Substitutions in a minibinder against a Nitrososphaerota peptidase

The target was a peptidase from Nitrososphaerota, possibly a single domain of it.

Target sequence: MIRRLILSSKHIDELKRFTIDSLPQESCALLLGDINGDDIVVSRIISTKNADKSKTTFSIEPNELFEVYKDAENSGLDIVGIFHSHPAPAKPSTIDIKYMKINPIPWLILSTTNNELIVFLYDNIIRQLELVIN

Starting binder sequence: SLEDFKIWVRLFISVKKMTPEQLEKVFNRSYDLLLKKDPSLKKSMDESRAEFEGALGNLKKAKIALFGFLAKNGADSPQDLYKIVQEVLQ

Here is the predicted structure of the unmutated complex.
């Protein structure tokens, strides 16, 4: 049973910087890494590019995802989570929950209104994981 | 769309776990489906087939070639591709 999501402080700083640079738009990123027992260990952050500067940011085109696939396969990494920001409390939306049920991987959410950073996983219910920052 | 994105993430995760037999089944079934939907893709898809067949001796390269084929030629058909993957992996 997965219990913890582990990132470095450098990863957290990258995600927060990316979020600030994306405002007022919501930001998203893919978390690449490995599963080690009950822990998910993040090794790399893949941020979406803003092709039009005005777009809402939770879409990665298939060709962009293919480039991530090549890098992940050559490095031995997997997609182990998704990060995105909310201009609301750090909780999954109804749409997020629907997505989480299809892909039961960690969903790391940063609230831009109260700076909460919380990670969730769908495992028959929505449960909160422990966030460990090294 | 957000629905398409979640399917592509699922396809990504699925392809990384496939055996060589599963890769071939998914490639062949996806090729037939996409060609039927848009025959004008044949030239592009035949180039991808040559790349995939040339990679069959190396599992990592075969996975990359399959996902590249799906992304390049199936960008508008993620749900149909996912049905094929589900059938092969069941």

Every structure and every effect on binding described here was a computational prediction, and none was measured.

Round 1 took the starting binder as the reference and tried F67M. F67, on the binder's fourth helix, lay against the target's L65, F66 and Y69. Basically, F67M pushed predicted binding downward. Methionine kept F66 and Y69 but lost L65, and the binder shifted its position. A flexible chain probably covered this hydrophobic patch less well than a flat ring.

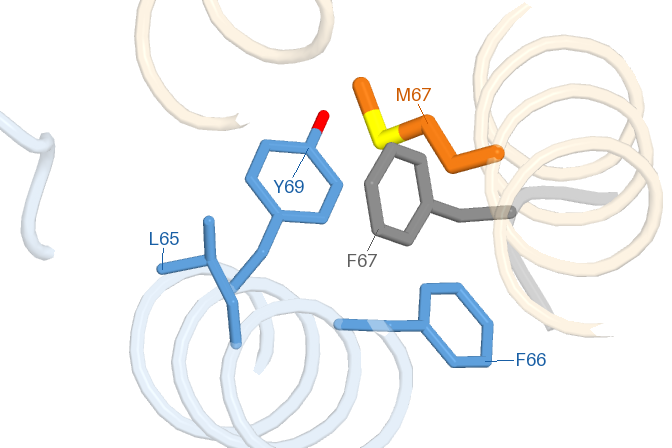
F67M beside target L65, F66 and Y69, with the old side chain in gray, the new one in orange and target residues in blue. Each close-up shows one of several predicted models, with close polar atoms joined by dashes; the text goes by what most predictions agree on, which may be fewer bonds.

Round 2 tried F12L on the binder's first helix, where F12 nestled among target L65, V68, Y69 and I79. With this substitution, predicted binding went down. Leucine no longer reached V68, and binder V15 and K63 both lost touch with target Y69. Leucine is also hydrophobic, so the shortfall was probably one of size and shape.

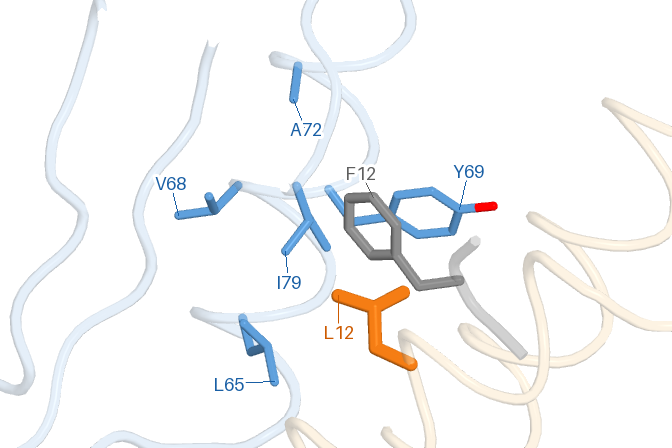
F12L with target L65, V68, Y69, A72 and I79.

Round 3 put valine in place of the same ring, with its contacts to target L65, V68, Y69 and I79. The computed verdict on F12V was a large loss. Valine reached only L65 and Y69. The smaller the side chain, the worse the result, which suggested a pocket that needed filling.

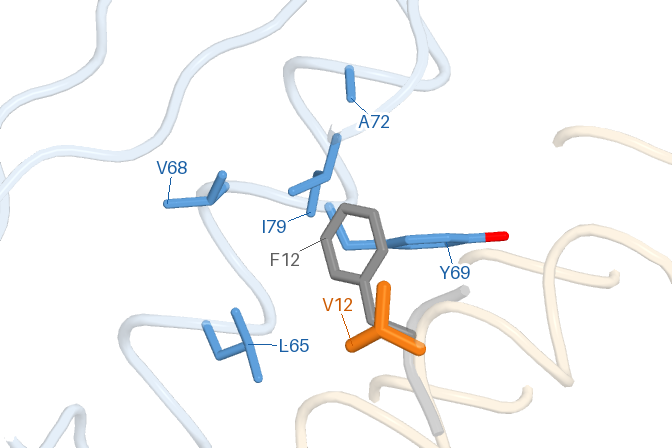
F12V with target L65, V68, Y69, A72 and I79.

Round 4 turned to binder K60, which rested against target E73 from the fourth helix. Consider K60G, which left predicted binding about where it was. Glycine only grazed E73. The lysine had formed no salt bridge with that glutamate and apparently contributed little. The reference kept K60.

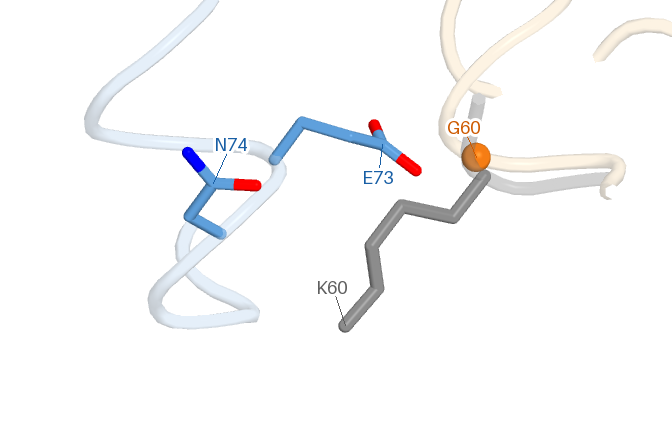
K60G with target E73 and N74.

Round 5 tried K16E. Binder K16 formed salt bridges with target E73 and D78, hydrogen-bonded to the backbone of L77 and leaned on Y69. Basically, K16E drove predicted binding sharply downward. Glutamate touched and hydrogen-bonded to Y69, but the salt bridges vanished and its negative charge sat near E73. Attraction to this acidic patch had probably turned into repulsion.

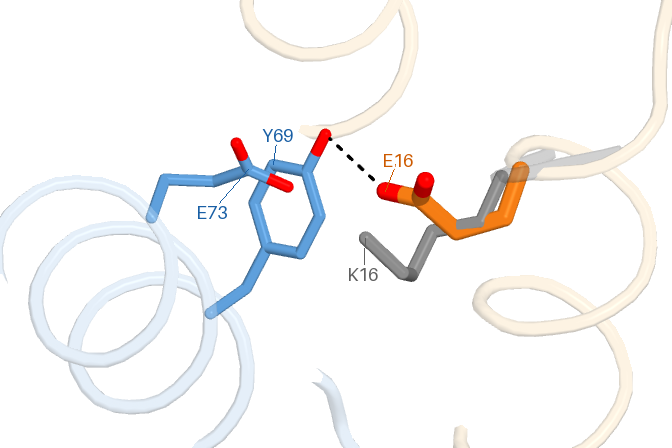
K16E with target Y69 and E73, the old binder laid onto the new pose.

Round 6 tried K16Y, replacing the same lysine that paired with target E73 and D78. With tyrosine there, predicted binding fell a long way. The ring lay against both acids and hydrogen-bonded to D78, but the salt bridges and the bond to L77 were gone. Since a neutral residue also fared badly, the positive charge itself seemed to matter.

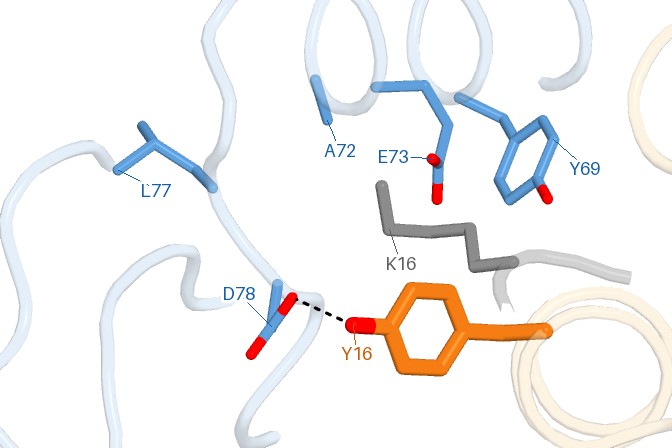
K16Y with target Y69, A72, E73, L77 and D78.

Round 7 tried W8I on the first helix, where binder W8 sat against target P62. The computed verdict was a heavy loss. Isoleucine touched L65 instead, while binder F12 lost L65 and binder A71 lost P62. Aromatic rings stack well against proline, and the broad tryptophan may also have helped seat its neighbors.

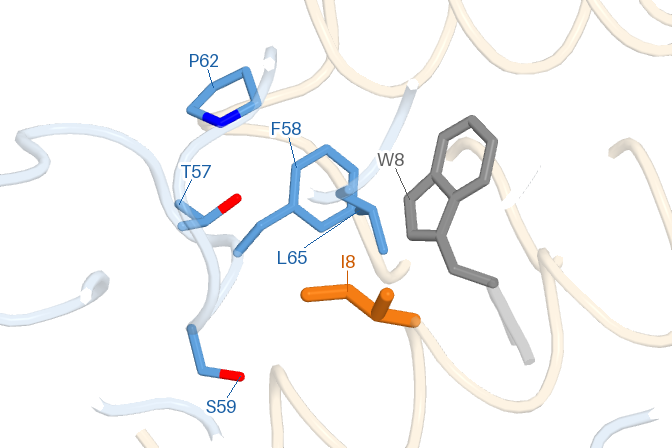
W8I with target T57, F58, S59, P62 and L65.

Round 8 concerned binder G68, on the fourth helix, which only brushed target F66. Consider G68M, which greatly worsened predicted binding. Methionine did make contact with F66, but binder V9 lost target N103 and binder F12 lost target L65. Despite some new contacts elsewhere, the added bulk probably disturbed a close fit that glycine allowed.

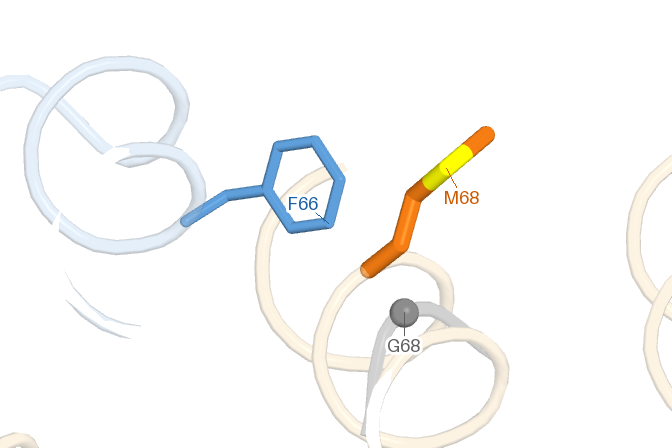
G68M with target F66.

Round 9 tried V15F, where the binder's valine touched target Y69. Basically, V15F sent predicted binding steeply downward. Phenylalanine still met Y69, but the adjacent binder K16 lost both its contact with Y69 and its salt bridge to E73. The ring likely crowded that lysine out of position.

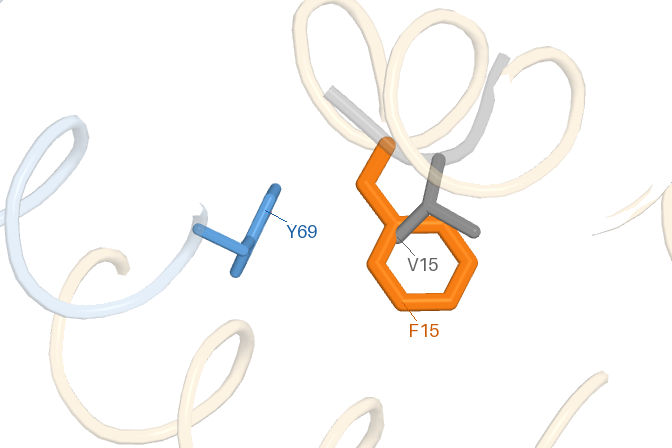
V15F with target Y69.

Round 10 tried I13L, at a binder residue that lay just within reach of target N103 and I105. With leucine in its place, predicted binding went down. The new side chain skimmed I79 instead, and target N103 lost its contact with binder V9 and its backbone hydrogen bond with binder K6. The faint contacts at position 13 did not themselves explain the drop.

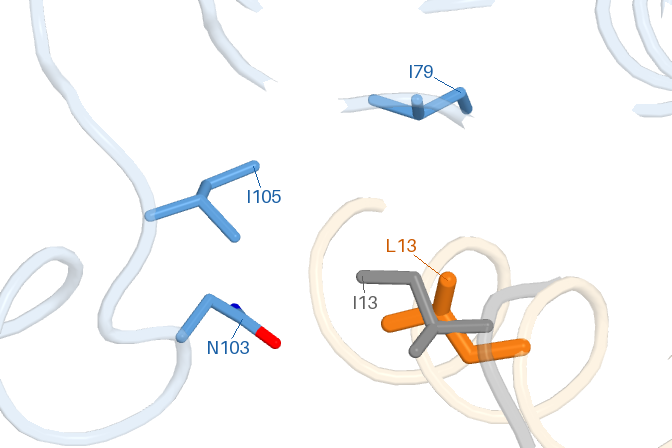
I13L with target I79, N103 and I105.

Round 11 tried R10Q. Binder R10 made only glancing contact with target I102, N103 and P104. The computed verdict was neutral. Glutamine settled against Y99 and hydrogen-bonded to N103, and binder residues near the N-terminus picked up contacts, while K6 and V9 lost their links to N103. Gains and losses may have canceled, and R10 stayed in the reference.

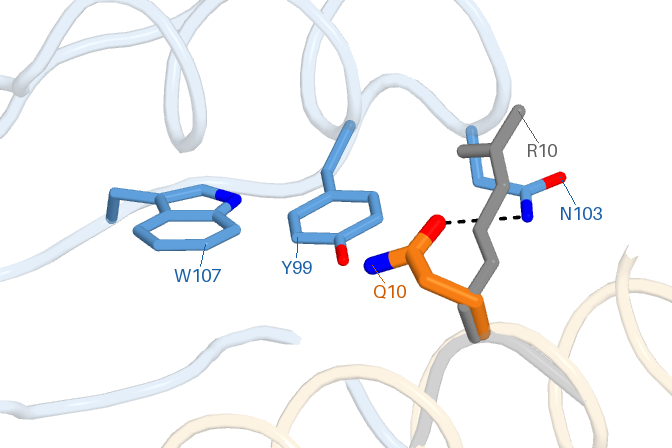
R10Q with target Y99, N103 and W107, the old binder laid onto the new pose.

Round 12 moved to binder K63, which lay along target Y69 and E73 from within the fourth helix. Consider K63P, which weakened predicted binding severely. Proline held no consistent contact with the target, and binder F12 lost target V68. Proline lacks the amide hydrogen that a helix uses for its backbone bonds, so it probably distorted this one.

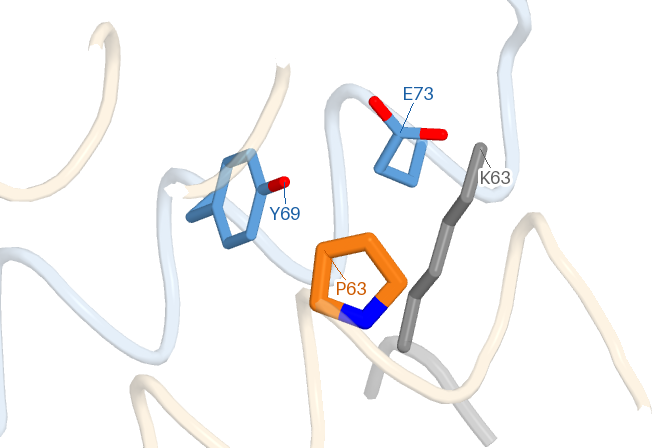
K63P with target Y69 and E73.

Round 13 returned to binder F67 and its contacts with target L65, F66 and Y69, this time with F67Q. Basically, the substitution nudged nothing upward overall: predicted binding went down. Glutamine kept only F66, and binder F12 slipped away from target V68 and I79 toward F66. Neither methionine nor this polar amide reached L65, suggesting that the ring was needed to span the patch.

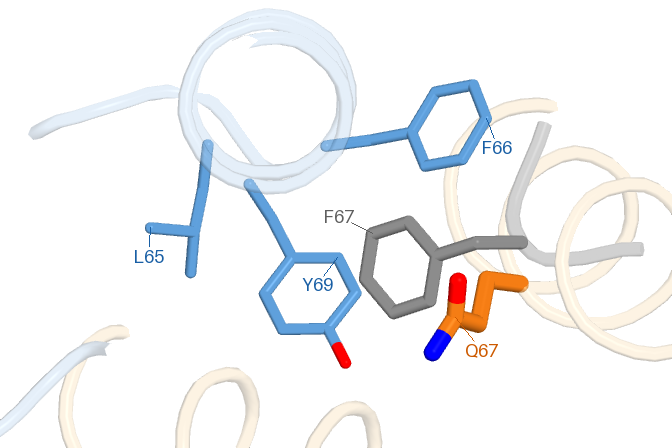
F67Q with target L65, F66 and Y69.

Round 14 tried V15I at the binder valine that touched target Y69. With this change, predicted binding declined. Isoleucine, although larger, made only marginal contact with Y69. Taken with the greater loss for phenylalanine, this suggested little room for anything beyond valine.

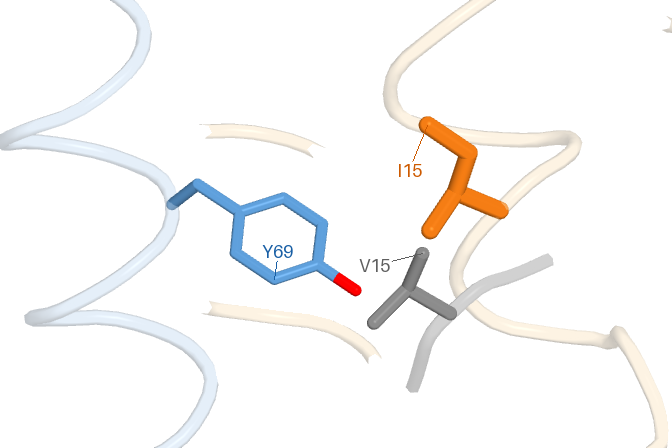
V15I with target Y69.

Round 15 tried K63R, again replacing the binder lysine alongside target Y69 and E73. The computed verdict was no real change, and the reference kept lysine. Arginine touched both residues only lightly. If those contacts could weaken at no cost, the earlier loss with proline more likely came from the backbone.

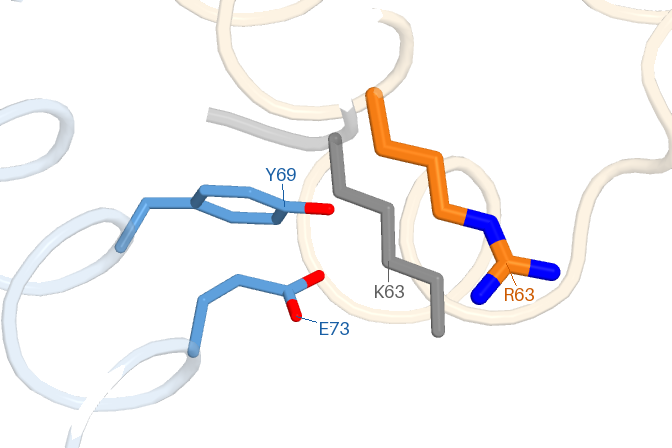
K63R with target Y69 and E73.

Round 16 addressed binder K6, near the start of the first helix. It touched target Y99 and I102 and made a backbone hydrogen bond with N103, with its positive charge close to target K98. Consider K6P, which greatly improved predicted binding. Proline kept the contacts and the hydrogen bond without the like charge, and binder F12 now also reached target A72. Relief of repulsion and a compact hydrophobic ring may both have helped, and proline is usually easier to accommodate near the start of a helix. This design became the reference.

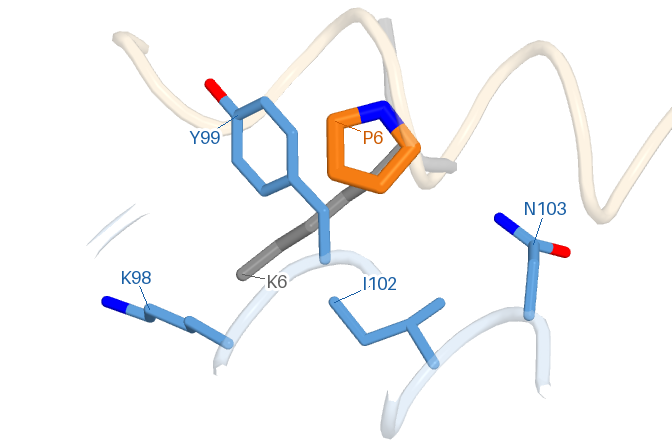
K6P with target K98, Y99, I102 and N103.

Round 17 added V9I to that reference, in which binder V9 touched target I79 and N103. Basically, V9I pushed predicted binding upward. Isoleucine kept both contacts and extended to L30 and L65, so its extra carbon probably filled spare hydrophobic space. The design with K6P+V9I became the reference.

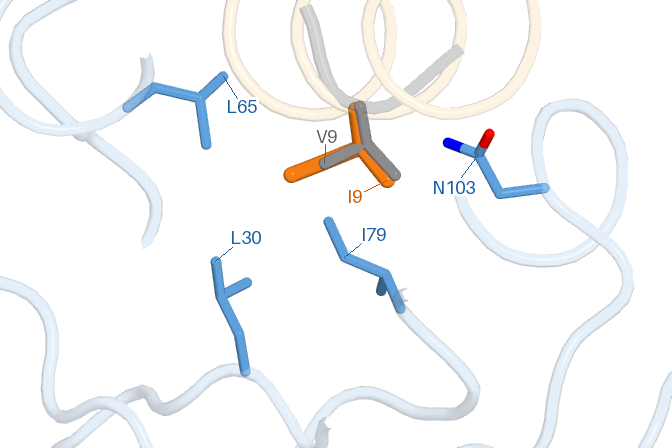
V9I with target L30, L65, I79 and N103.

Round 18 tried A71P in the fourth helix, where binder A71 sat against target P62. With proline there, predicted binding dropped sharply. The contact moved from P62 to F66, and on the first helix binder F5 lost target I82 and binder I9 lost target I79. A distorted fourth helix may have unsettled the wider interface, and the substitution was discarded.

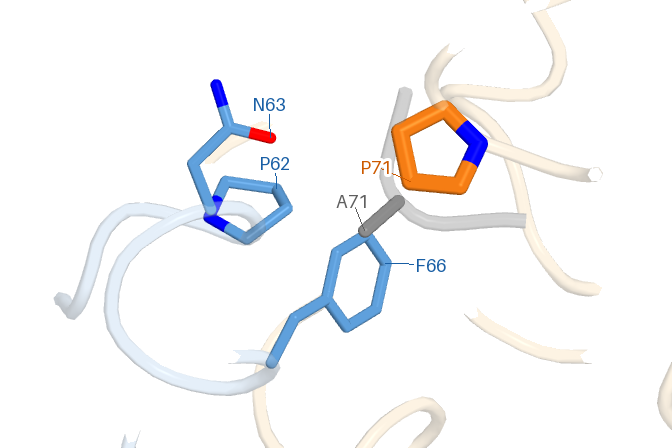
A71P with target P62, N63 and F66.

The best design overall carried K6P+V9I. It was predicted to bind far better than the starting binder, with a confidently modelled interface.

Final binder sequence: SLEDFPIWIRLFISVKKMTPEQLEKVFNRSYDLLLKKDPSLKKSMDESRAEFEGALGNLKKAKIALFGFLAKNGADSPQDLYKIVQEVLQ

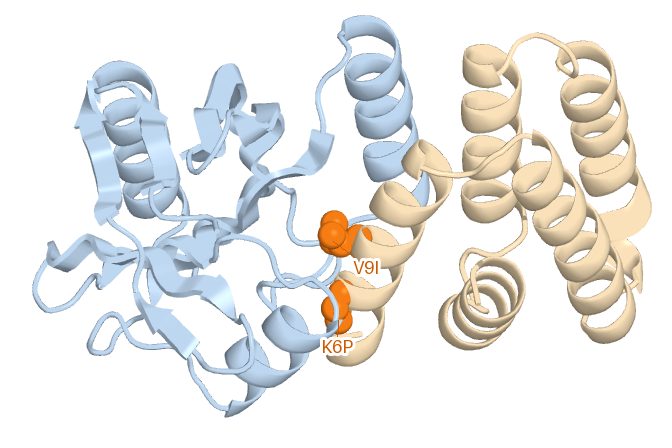
The whole final complex, with the target in pale blue, the binder in pale orange and the side chains that differ from the start as orange spheres.

The predictions favored a binder whose first and fourth helices covered the target's hydrophobic surface with closely fitted side chains. They favored aromatic rings at three binder positions: W8 against target P62, F12 among L65, V68, Y69, A72 and I79, and F67 across L65, F66 and Y69. Isoleucine suited position 9, reaching target L30 and L65. Binder F5 and I64 also made broad contact, though neither was varied.

Around that core, the predictions favored a positive charge at binder position 16, facing target E73 and D78, and proline over lysine at position 6, near target K98. Binder positions 10, 60 and 63 accepted glutamine, glycine and arginine, respectively, without predicted gain. They weighed against shrinking the aromatic residues, removing the charge of K16, enlarging V15 or G68, exchanging I13 for leucine, and placing proline in the fourth helix at 63 or 71.